# A helical minibinder against a cyclophilin-like domain

The binder covered a patch where strands, loops and the end of a helix meet on a cyclophilin-like domain-containing protein from Staphylococcaceae. This surface offered leucine, proline and aromatic side chains, bordered by polar residues and exposed backbone. All structures and binding outcomes described here were predicted by computation, and none came from an experiment.

Target sequence: MNTVKIKVEDTIFTANFFDNPTAIEIENLLPLKLTMKELNNNEKYYNFPQNFSKNPQFIKQINKGDIMLYQDNCLVIFYKDFTTNIQYTPIGKINNVENLGIIDNSSDISVSFII

Starting binder, 72 residues: GVPLEDASPEQLARIEAMMRRYADVMGSERMRDMLDEGASEEELRRMAAPFLEFYADNREALEERARARRAQ

Predicted complex (target, then binder):
Amino acid sequence: MNTVKIKVEDTIFTANFFDNPTAIEIENLLPLKLTMKELNNNEKYYNFPQNFSKNPQFIKQINKGDIMLYQDNCLVIFYKDFTTNIQYTPIGKINNVENLGIIDNSSDISVSFII
Amino acid sequence: GVPLEDASPEQLARIEAMMRRYADVMGSERMRDMLDEGASEEELRRMAAPFLEFYADNREALEERARARRAQ
Repeated sequence: MNTVKIKVEDTIFTANFFDNPTAIEIENLLPLKLTMKELNNNEKYYNFPQNFSKNPQFIKQINKGDIMLYQDNCLVIFYKDFTTNIQYTPIGKINNVENLGIIDNSSDISVSFII
Repeated sequence: GVPLEDASPEQLARIEAMMRRYADVMGSERMRDMLDEGASEEELRRMAAPFLEFYADNREALEERARARRAQ
């Protein structure tokens, strides 16, 4: 499990990436700057121009700060708690979730992932 | 960016070449395998816009990684 810094505007978050093969594949691409899009008033997402390995899990309870892969190439940061039947591959979790309110909006955001 | 439907075969070939360089620089075995199997023109059109967006967002980092690989 490795710590990744995630910068949005002037705010820096830290996240722990898990030690599964998918999370390692994504971590190996860092550092990156992604323009992430909004969906459902609970997530920011980015569709990579490549596929990753995947191991979809039934999560059910999503918590703010969860970082997941949807299907083969869609990285997701969740910023609200909710339940779902959608399966995801767990990637990591943001540690300082109290500051996530800055991405609770309908706009695309520029997100820098730094190792 | 270039609309997917308007890219000429020559433009798509140039984008494919960029994708191959990206796969080498980033170590993306999955993208390299896809391209080696022979992506159709339609597959390249589908991937071109998201690839160009990714490249524009990360141009300096990709160029730096390419320089680092040549120095090895």

Residues below belong to the binder unless marked as the target's. Helix 3 ran along the target's Leu32 to Thr35 strand and Pro49 loop, while helices 1 and 2 reached the target's Glu25, Leu29 and Pro49 to Ser53. A script chose the substitutions, and each design was compared with the template, the best design up to that point.

## The face around the target's Pro49

The first design, F51I+F54Y, changed Phe51, which rested on the target's Pro49, and Phe54, which sat among the target's Leu32, Leu34, Tyr46, Phe48 and Pro49. It was predicted to bind worse and was set aside. No reliable binding arrangement emerged. A hydroxyl may fit poorly in that nonpolar cluster, or isoleucine may cover proline less well than a ring does.

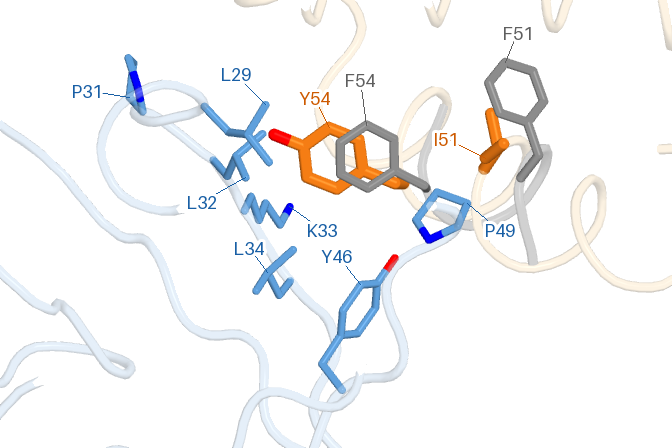
F51I+F54Y is laid onto the template's pose near the target's Leu32, Tyr46 and Pro49, with old side chains gray, new ones orange and target residues blue. Throughout, dashed lines are the polar contacts of just the one model drawn; the text goes by what most predictions agree on, which may be fewer bonds.

P50N+A61V replaced Pro50, which grazed the target's Tyr46 and Pro49, and Ala61, which had no lasting contact. The modelled interface improved greatly, and this design became the template. Asn50 lay against the target's Asn47 and Pro49, while Val61 only brushed the target's Pro31. Glu53 gained a salt bridge to the target's Lys37, and new hydrogen bonds involving backbone joined Phe54 and Asp57 to the target's Tyr46 and Thr35, respectively. Removing proline may have let helix 3 settle more closely, though Val61 could also have contributed.

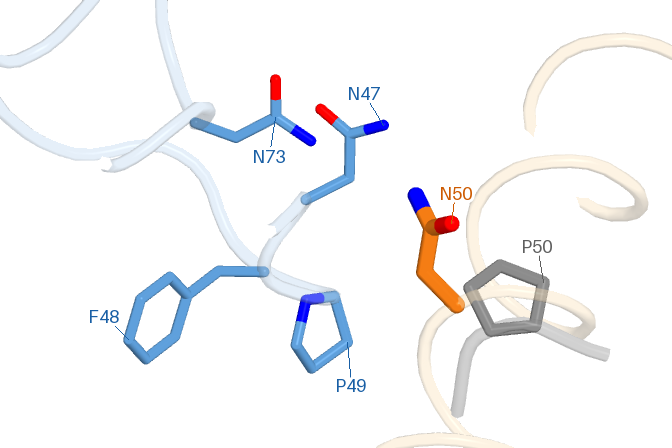
P50N is shown beside the target's Asn47, Phe48 and Pro49.

## The target's Leu29 to Thr35 stretch and its neighbors

In M26L+R65I, the original Met26 had touched the target's Leu29, and Arg65 had hydrogen-bonded to the target's backbone at Leu29 and Pro31. The pair was predicted to diminish binding. Neither new residue kept a steady contact, although Asp57 now reached the target's Lys33. Isoleucine's side chain cannot donate hydrogen bonds to backbone carbonyls as arginine's can, which may explain part of the loss.

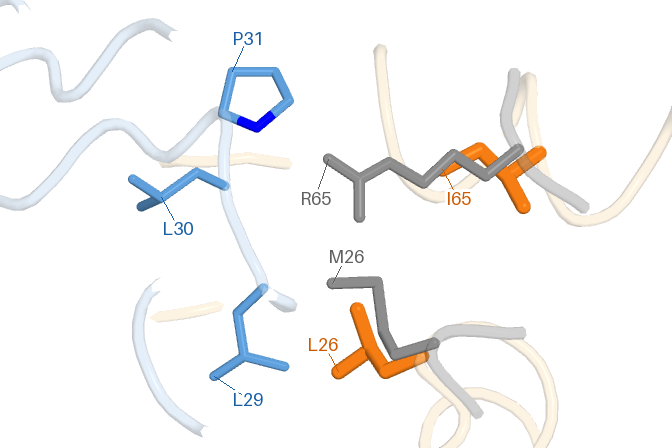
M26L+R65I is shown with the target's Leu29, Leu30 and Pro31.

I15L+D57E altered Ile15, which had no persistent contact, and Asp57, which leaned on the target's Leu34 and hydrogen-bonded to both side chain and backbone of the target's Thr35. This design was predicted to bind much more weakly. Glu57 kept those bonds, but the Glu53 salt bridge disappeared, as did the packing of Asn50 and Phe51 against the target's Asn47 and Pro49, respectively. Accommodating the longer acid may have displaced the helix.

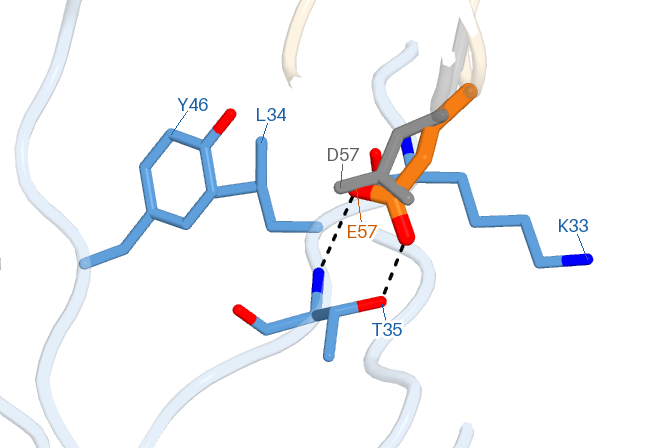
D57E appears alongside the target's Lys33, Leu34 and Thr35.

Next, S28D+F54N changed loop residue Ser28, hydrogen-bonded to the target's Gln50, and Phe54 in the target's nonpolar cluster. The combination was predicted to be severely damaging. The binder could not be placed with confidence, plausibly because small, polar asparagine cannot fill the space of a phenyl ring. The new charge at position 28 may have added to the cost.

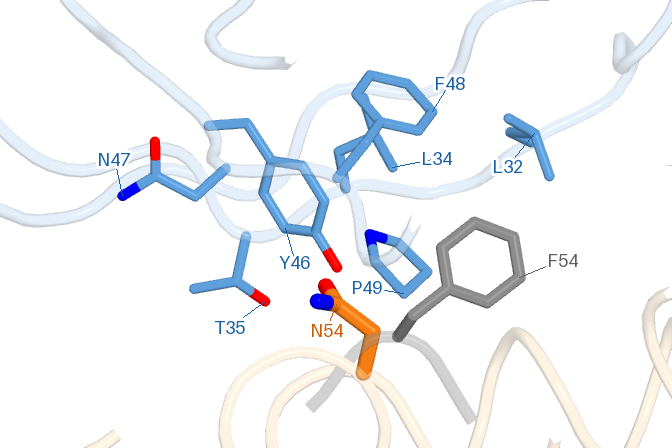
F54N is overlaid on the template's pose among the target's Leu32, Leu34, Tyr46 and Phe48.

F54D+R65H exchanged the same ring, together with the arginine bonded to the target's Leu29 and Pro31. Predicted binding diminished sharply, and no dependable complex was obtained. Burying a carboxylate among nonpolar groups is generally costly, and histidine may be too short to reach the backbone that arginine held.

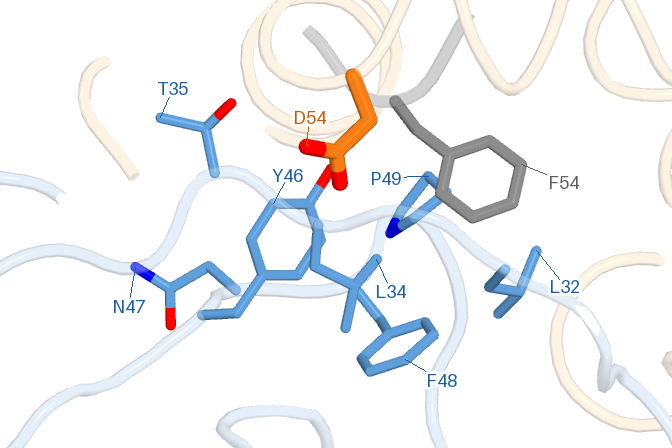
F54D is superimposed on the template's pose near the target's Leu34, Tyr46, Phe48 and Pro49.

M31K+D57W replaced Met31, which lay against the target's Pro49 and Gln50, and Asp57, the partner of the target's Leu34 and Thr35. The design was predicted to bind far worse, with its position on the target uncertain. Lysine put a charge at a packing site, and bulky tryptophan probably could not reproduce aspartate's hydrogen bonds. Either might account for the result.

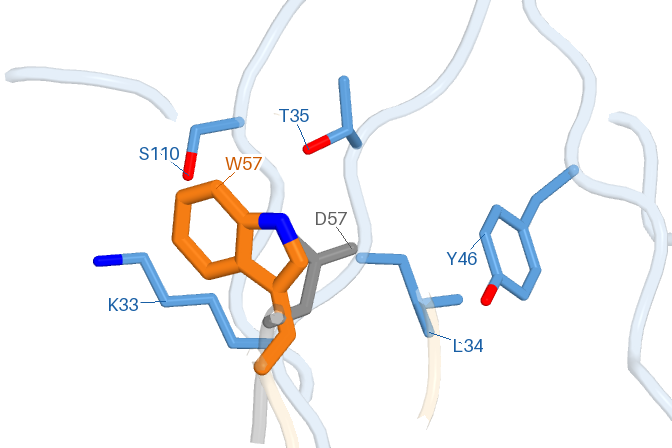
D57W is shown near the target's Lys33, Leu34, Thr35 and Tyr46.

With M31Y+R65M, the substitutions fell on that methionine beside the target's Pro49 and Gln50 and on the backbone-binding Arg65. Much weaker binding was predicted, without a convincing pose. Methionine is long and flexible like arginine but lacks its donor groups, while a rigid tyrosine might crowd the target's loop.

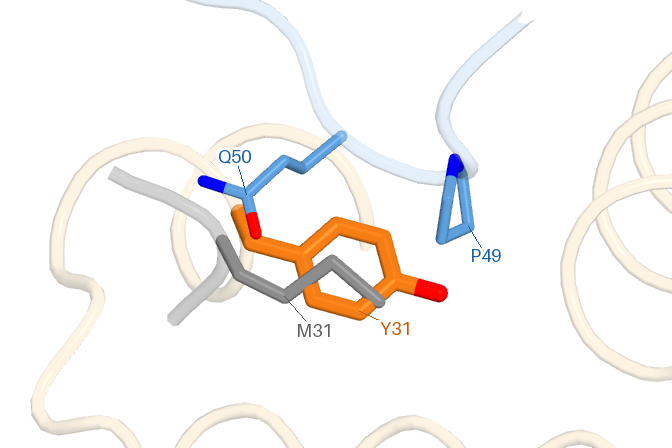
M31Y is drawn with the target's Pro49 and Gln50.

F51E+R65W took the place of the ring on the target's Pro49 and the arginine at the target's Leu29 and Pro31. These substitutions were predicted to be highly damaging, and the binding geometry remained unresolved. Glutamate is probably a poor cover for proline's nonpolar ring, and tryptophan is unlikely to mimic arginine's spread of hydrogen bonds.

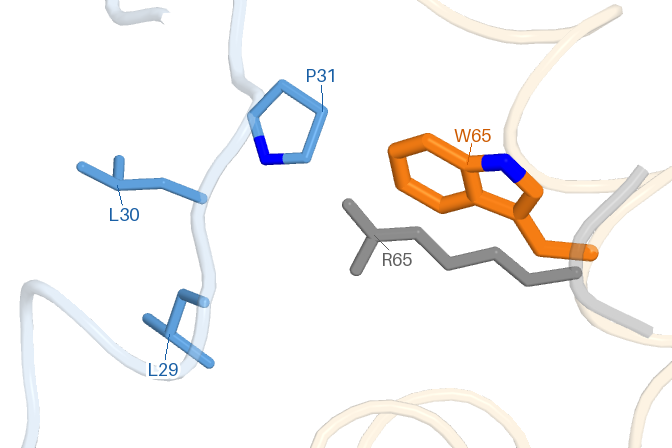
R65W is laid onto the template's pose beside the target's Leu29, Leu30 and Pro31.

## The target's Lys37 and Tyr46 to Asn51

The template still carried only P50N+A61V when L4P+E53D changed Leu4, a loop residue without steady contact, and Glu53, paired with the target's Lys37. This design was predicted to bind better and was carried forward. Asp53 merely skimmed the target's Lys37 and Tyr46. Asp57 gained packing on the target's Lys33 and Thr35, while Phe54 lost it on the target's Leu34. The salt bridge thus appeared dispensable, but the contacts did not clearly explain the gain.

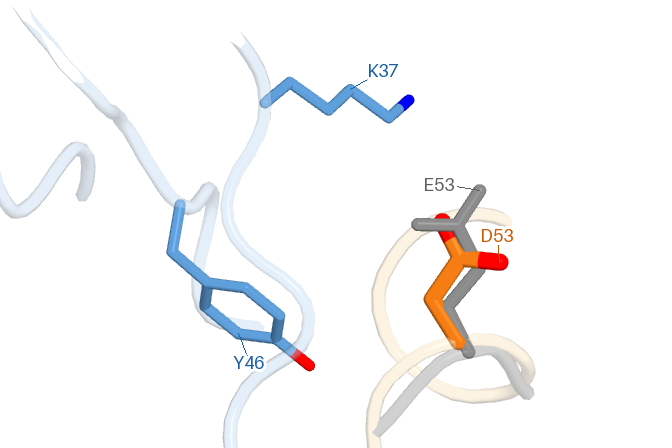
E53D is shown with the target's Lys37 and Tyr46.

Y22A+F51Y altered Tyr22, hydrogen-bonded to the target's Gln50, and Phe51, resting on the target's Pro49. The pair was predicted to boost binding greatly and entered the template. Ala22 made no regular contact, and Tyr51 stayed on the proline. Met26 moved from the target's Leu29 to its Pro49, Arg30 let go of the target's Asn51, and Asn50 gained packing and a hydrogen bond to backbone at the target's Phe48. The binder seemed to have reseated around this loop, through either substitution or both.

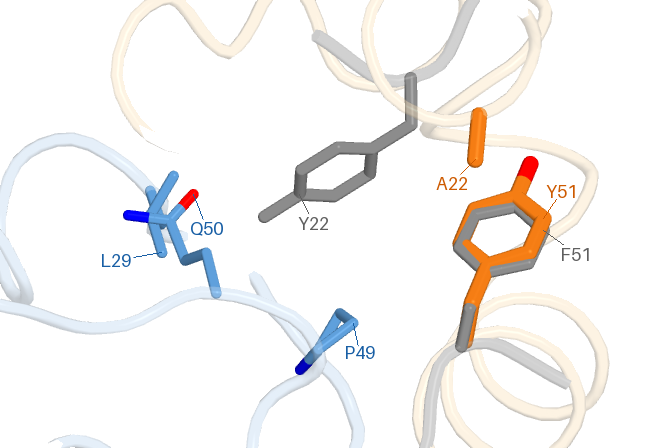
Y22A+F51Y appears with the target's Leu29, Pro49 and Gln50.

M34Q+R65L replaced Met34, which lay on the target's Gln50 and Asn51, and Arg65, still bonded to the target's Leu29 and Pro31. The modelled interface deteriorated markedly. Gln34 touched the target's Asn51 and hydrogen-bonded to its backbone, but Leu65 found no stable partner and Asn58 left the target's Leu32. The new bond, and some extra packing by Arg30 and Asp57, apparently did not offset these losses.

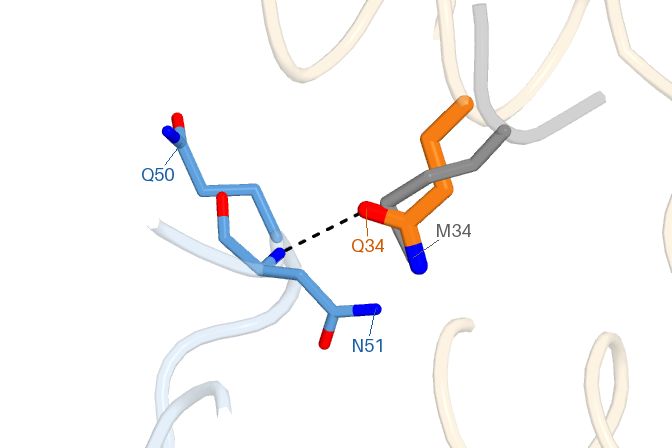
M34Q is shown beside the target's Gln50 and Asn51.

## Along the binder's third helix

F54Y+N58W changed Phe54 in the nonpolar cluster and Asn58, which touched the target's Leu32 and hydrogen-bonded to the backbone of its Lys33. The design was predicted to bind far more weakly and had no trustworthy placement. Enlarging residues one helical turn apart may have crowded the target's strand. Tyr54 had now featured in two setbacks, although never alone.

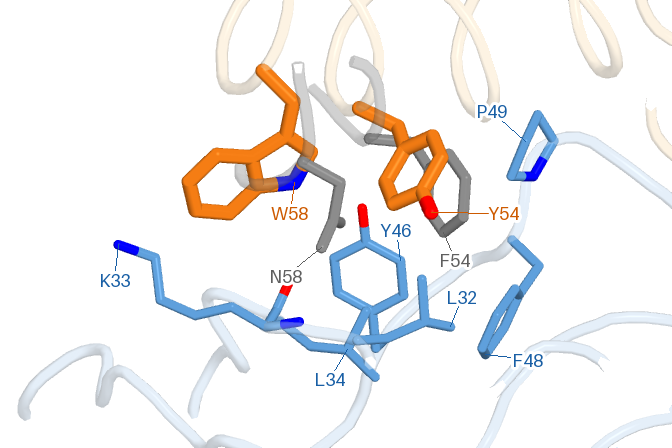
F54Y+N58W is overlaid on the template's pose near the target's Leu32, Lys33, Leu34 and Phe48.

In N50S+D53E, the outgoing Asn50 had spanned the target's Asn47 to Pro49 and bonded to its Phe48 backbone, while Asp53 had lightly touched the target's Tyr46. Binding was predicted to be worse. Ser50 contacted only the target's Pro49, Glu53 restored the salt bridge to the target's Lys37, and Asp57 lost its packing on the target's Leu34. Serine was probably too short to do asparagine's job.

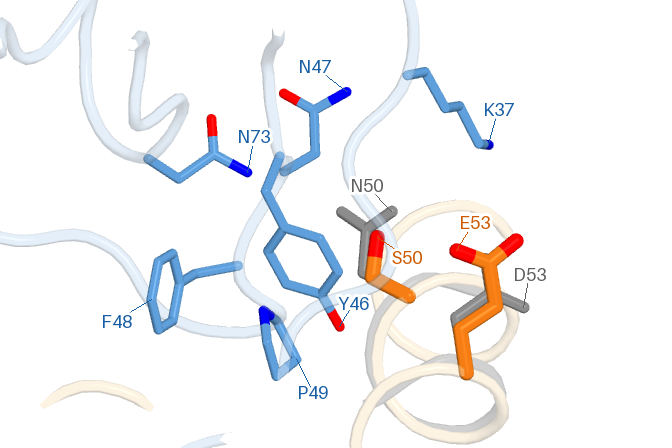
N50S+D53E is drawn with the target's Lys37, Tyr46, Asn47, Phe48 and Pro49.

D53L+R65D substituted the aspartate at the edge of the target's Tyr46 and the arginine holding the target's Leu29 and Pro31 backbone. This was predicted to diminish binding severely, and no clear pose resulted. A short, negative side chain at position 65 would be ill suited to carbonyl oxygens, though the share due to Leu53 remained unknown.

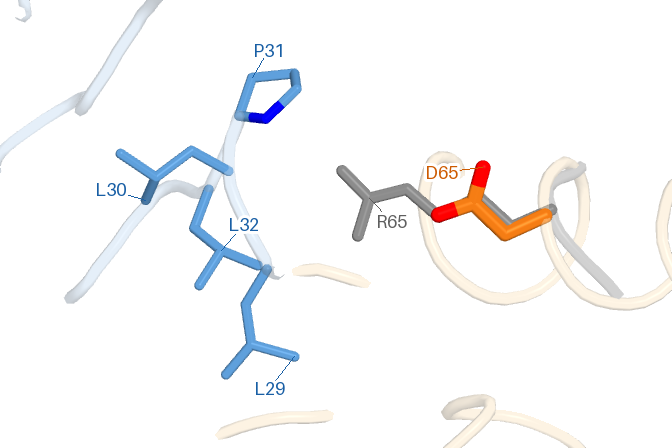
R65D is superimposed on the template's pose beside the target's Leu29 to Leu32.

M26W+R65Y put aromatic rings in place of Met26, then on the target's Pro49, and Arg65, on the target's backbone. The design was predicted to bind much worse. Trp26 spread over the target's Leu29, Pro49 and Gln50, and Met31 also reached that proline, but Tyr65 held no consistent contact. Broader packing seemingly could not replace arginine's hydrogen bonds, or the tryptophan brought strain of its own.

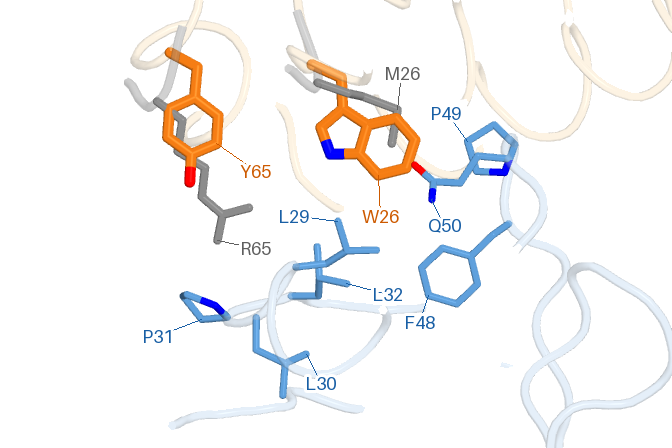
M26W+R65Y is shown with the target's Leu29, Pro31, Pro49 and Gln50.

E42A+N50P changed Glu42, which had no sustained contact, and Asn50, which lay along the target's Asn47 to Pro49. The pair was predicted to be very damaging and left the binder's placement in doubt. Proline cannot donate the hydrogen bond to the target's Phe48 and may distort the helix. That reading agreed with the earlier gain when Pro50 was replaced, though neither design isolated the position.

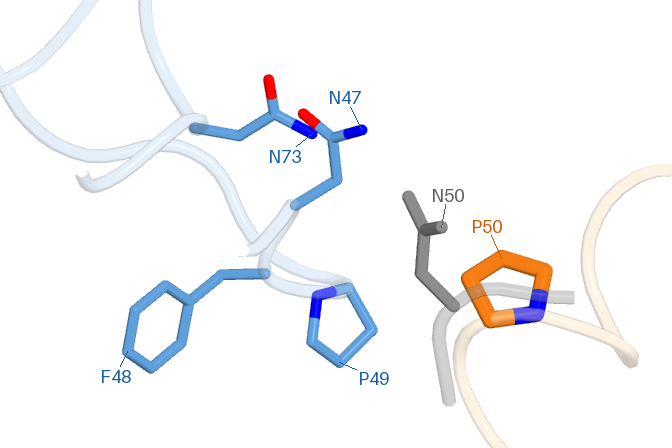
N50P appears beside the target's Asn47, Phe48 and Pro49.

## The interface as a whole

The best design combined L4P+Y22A+P50N+F51Y+E53D+A61V. It was predicted to bind far better than the starting binder, and its interface was modelled with confidence.

Final sequence: GVPPEDASPEQLARIEAMMRRAADVMGSERMRDMLDEGASEEELRRMAANYLDFYADNREVLEERARARRAQ

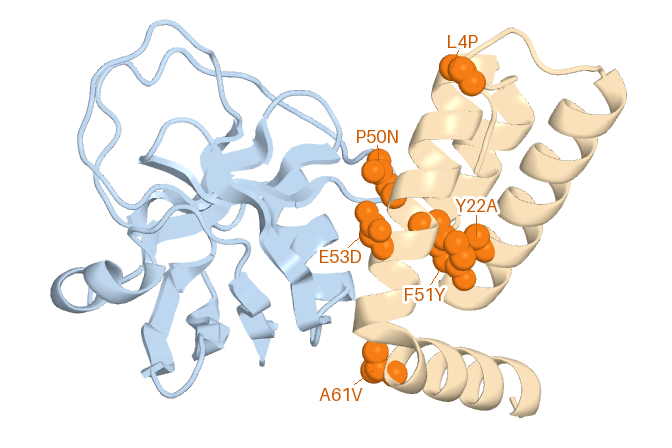
The whole final complex is shown with the target pale blue, the binder pale orange and the side chains that differ from the start as orange spheres.

Because substitutions came in pairs, preferences at single positions remain inferences. The predictions favored an interface carried by helix 3, with phenylalanine at 54 in the target's nonpolar cluster and an aromatic ring at 51 on the target's Pro49. Around these, they favored polar side chains of suitable length to reach the target's backbone: Asn50 to its Phe48, Asp57 to its Thr35, Asn58 to its Lys33, and Arg65 to its Leu29 and Pro31. In the best model, Met26, Met31 and Met34 added flexible packing along the target's Pro49 to Asn51 loop, Ser28 bonded to the target's Gln50, and Arg30 paired with the target's Glu25. A short aspartate sufficed at 53.

The predictions disfavored designs with proline or serine at 50, a nonaromatic residue at 51, added polarity at 54, larger side chains at 57 or 58, lysine or tyrosine at 31, or any of the replacements tried for Arg65.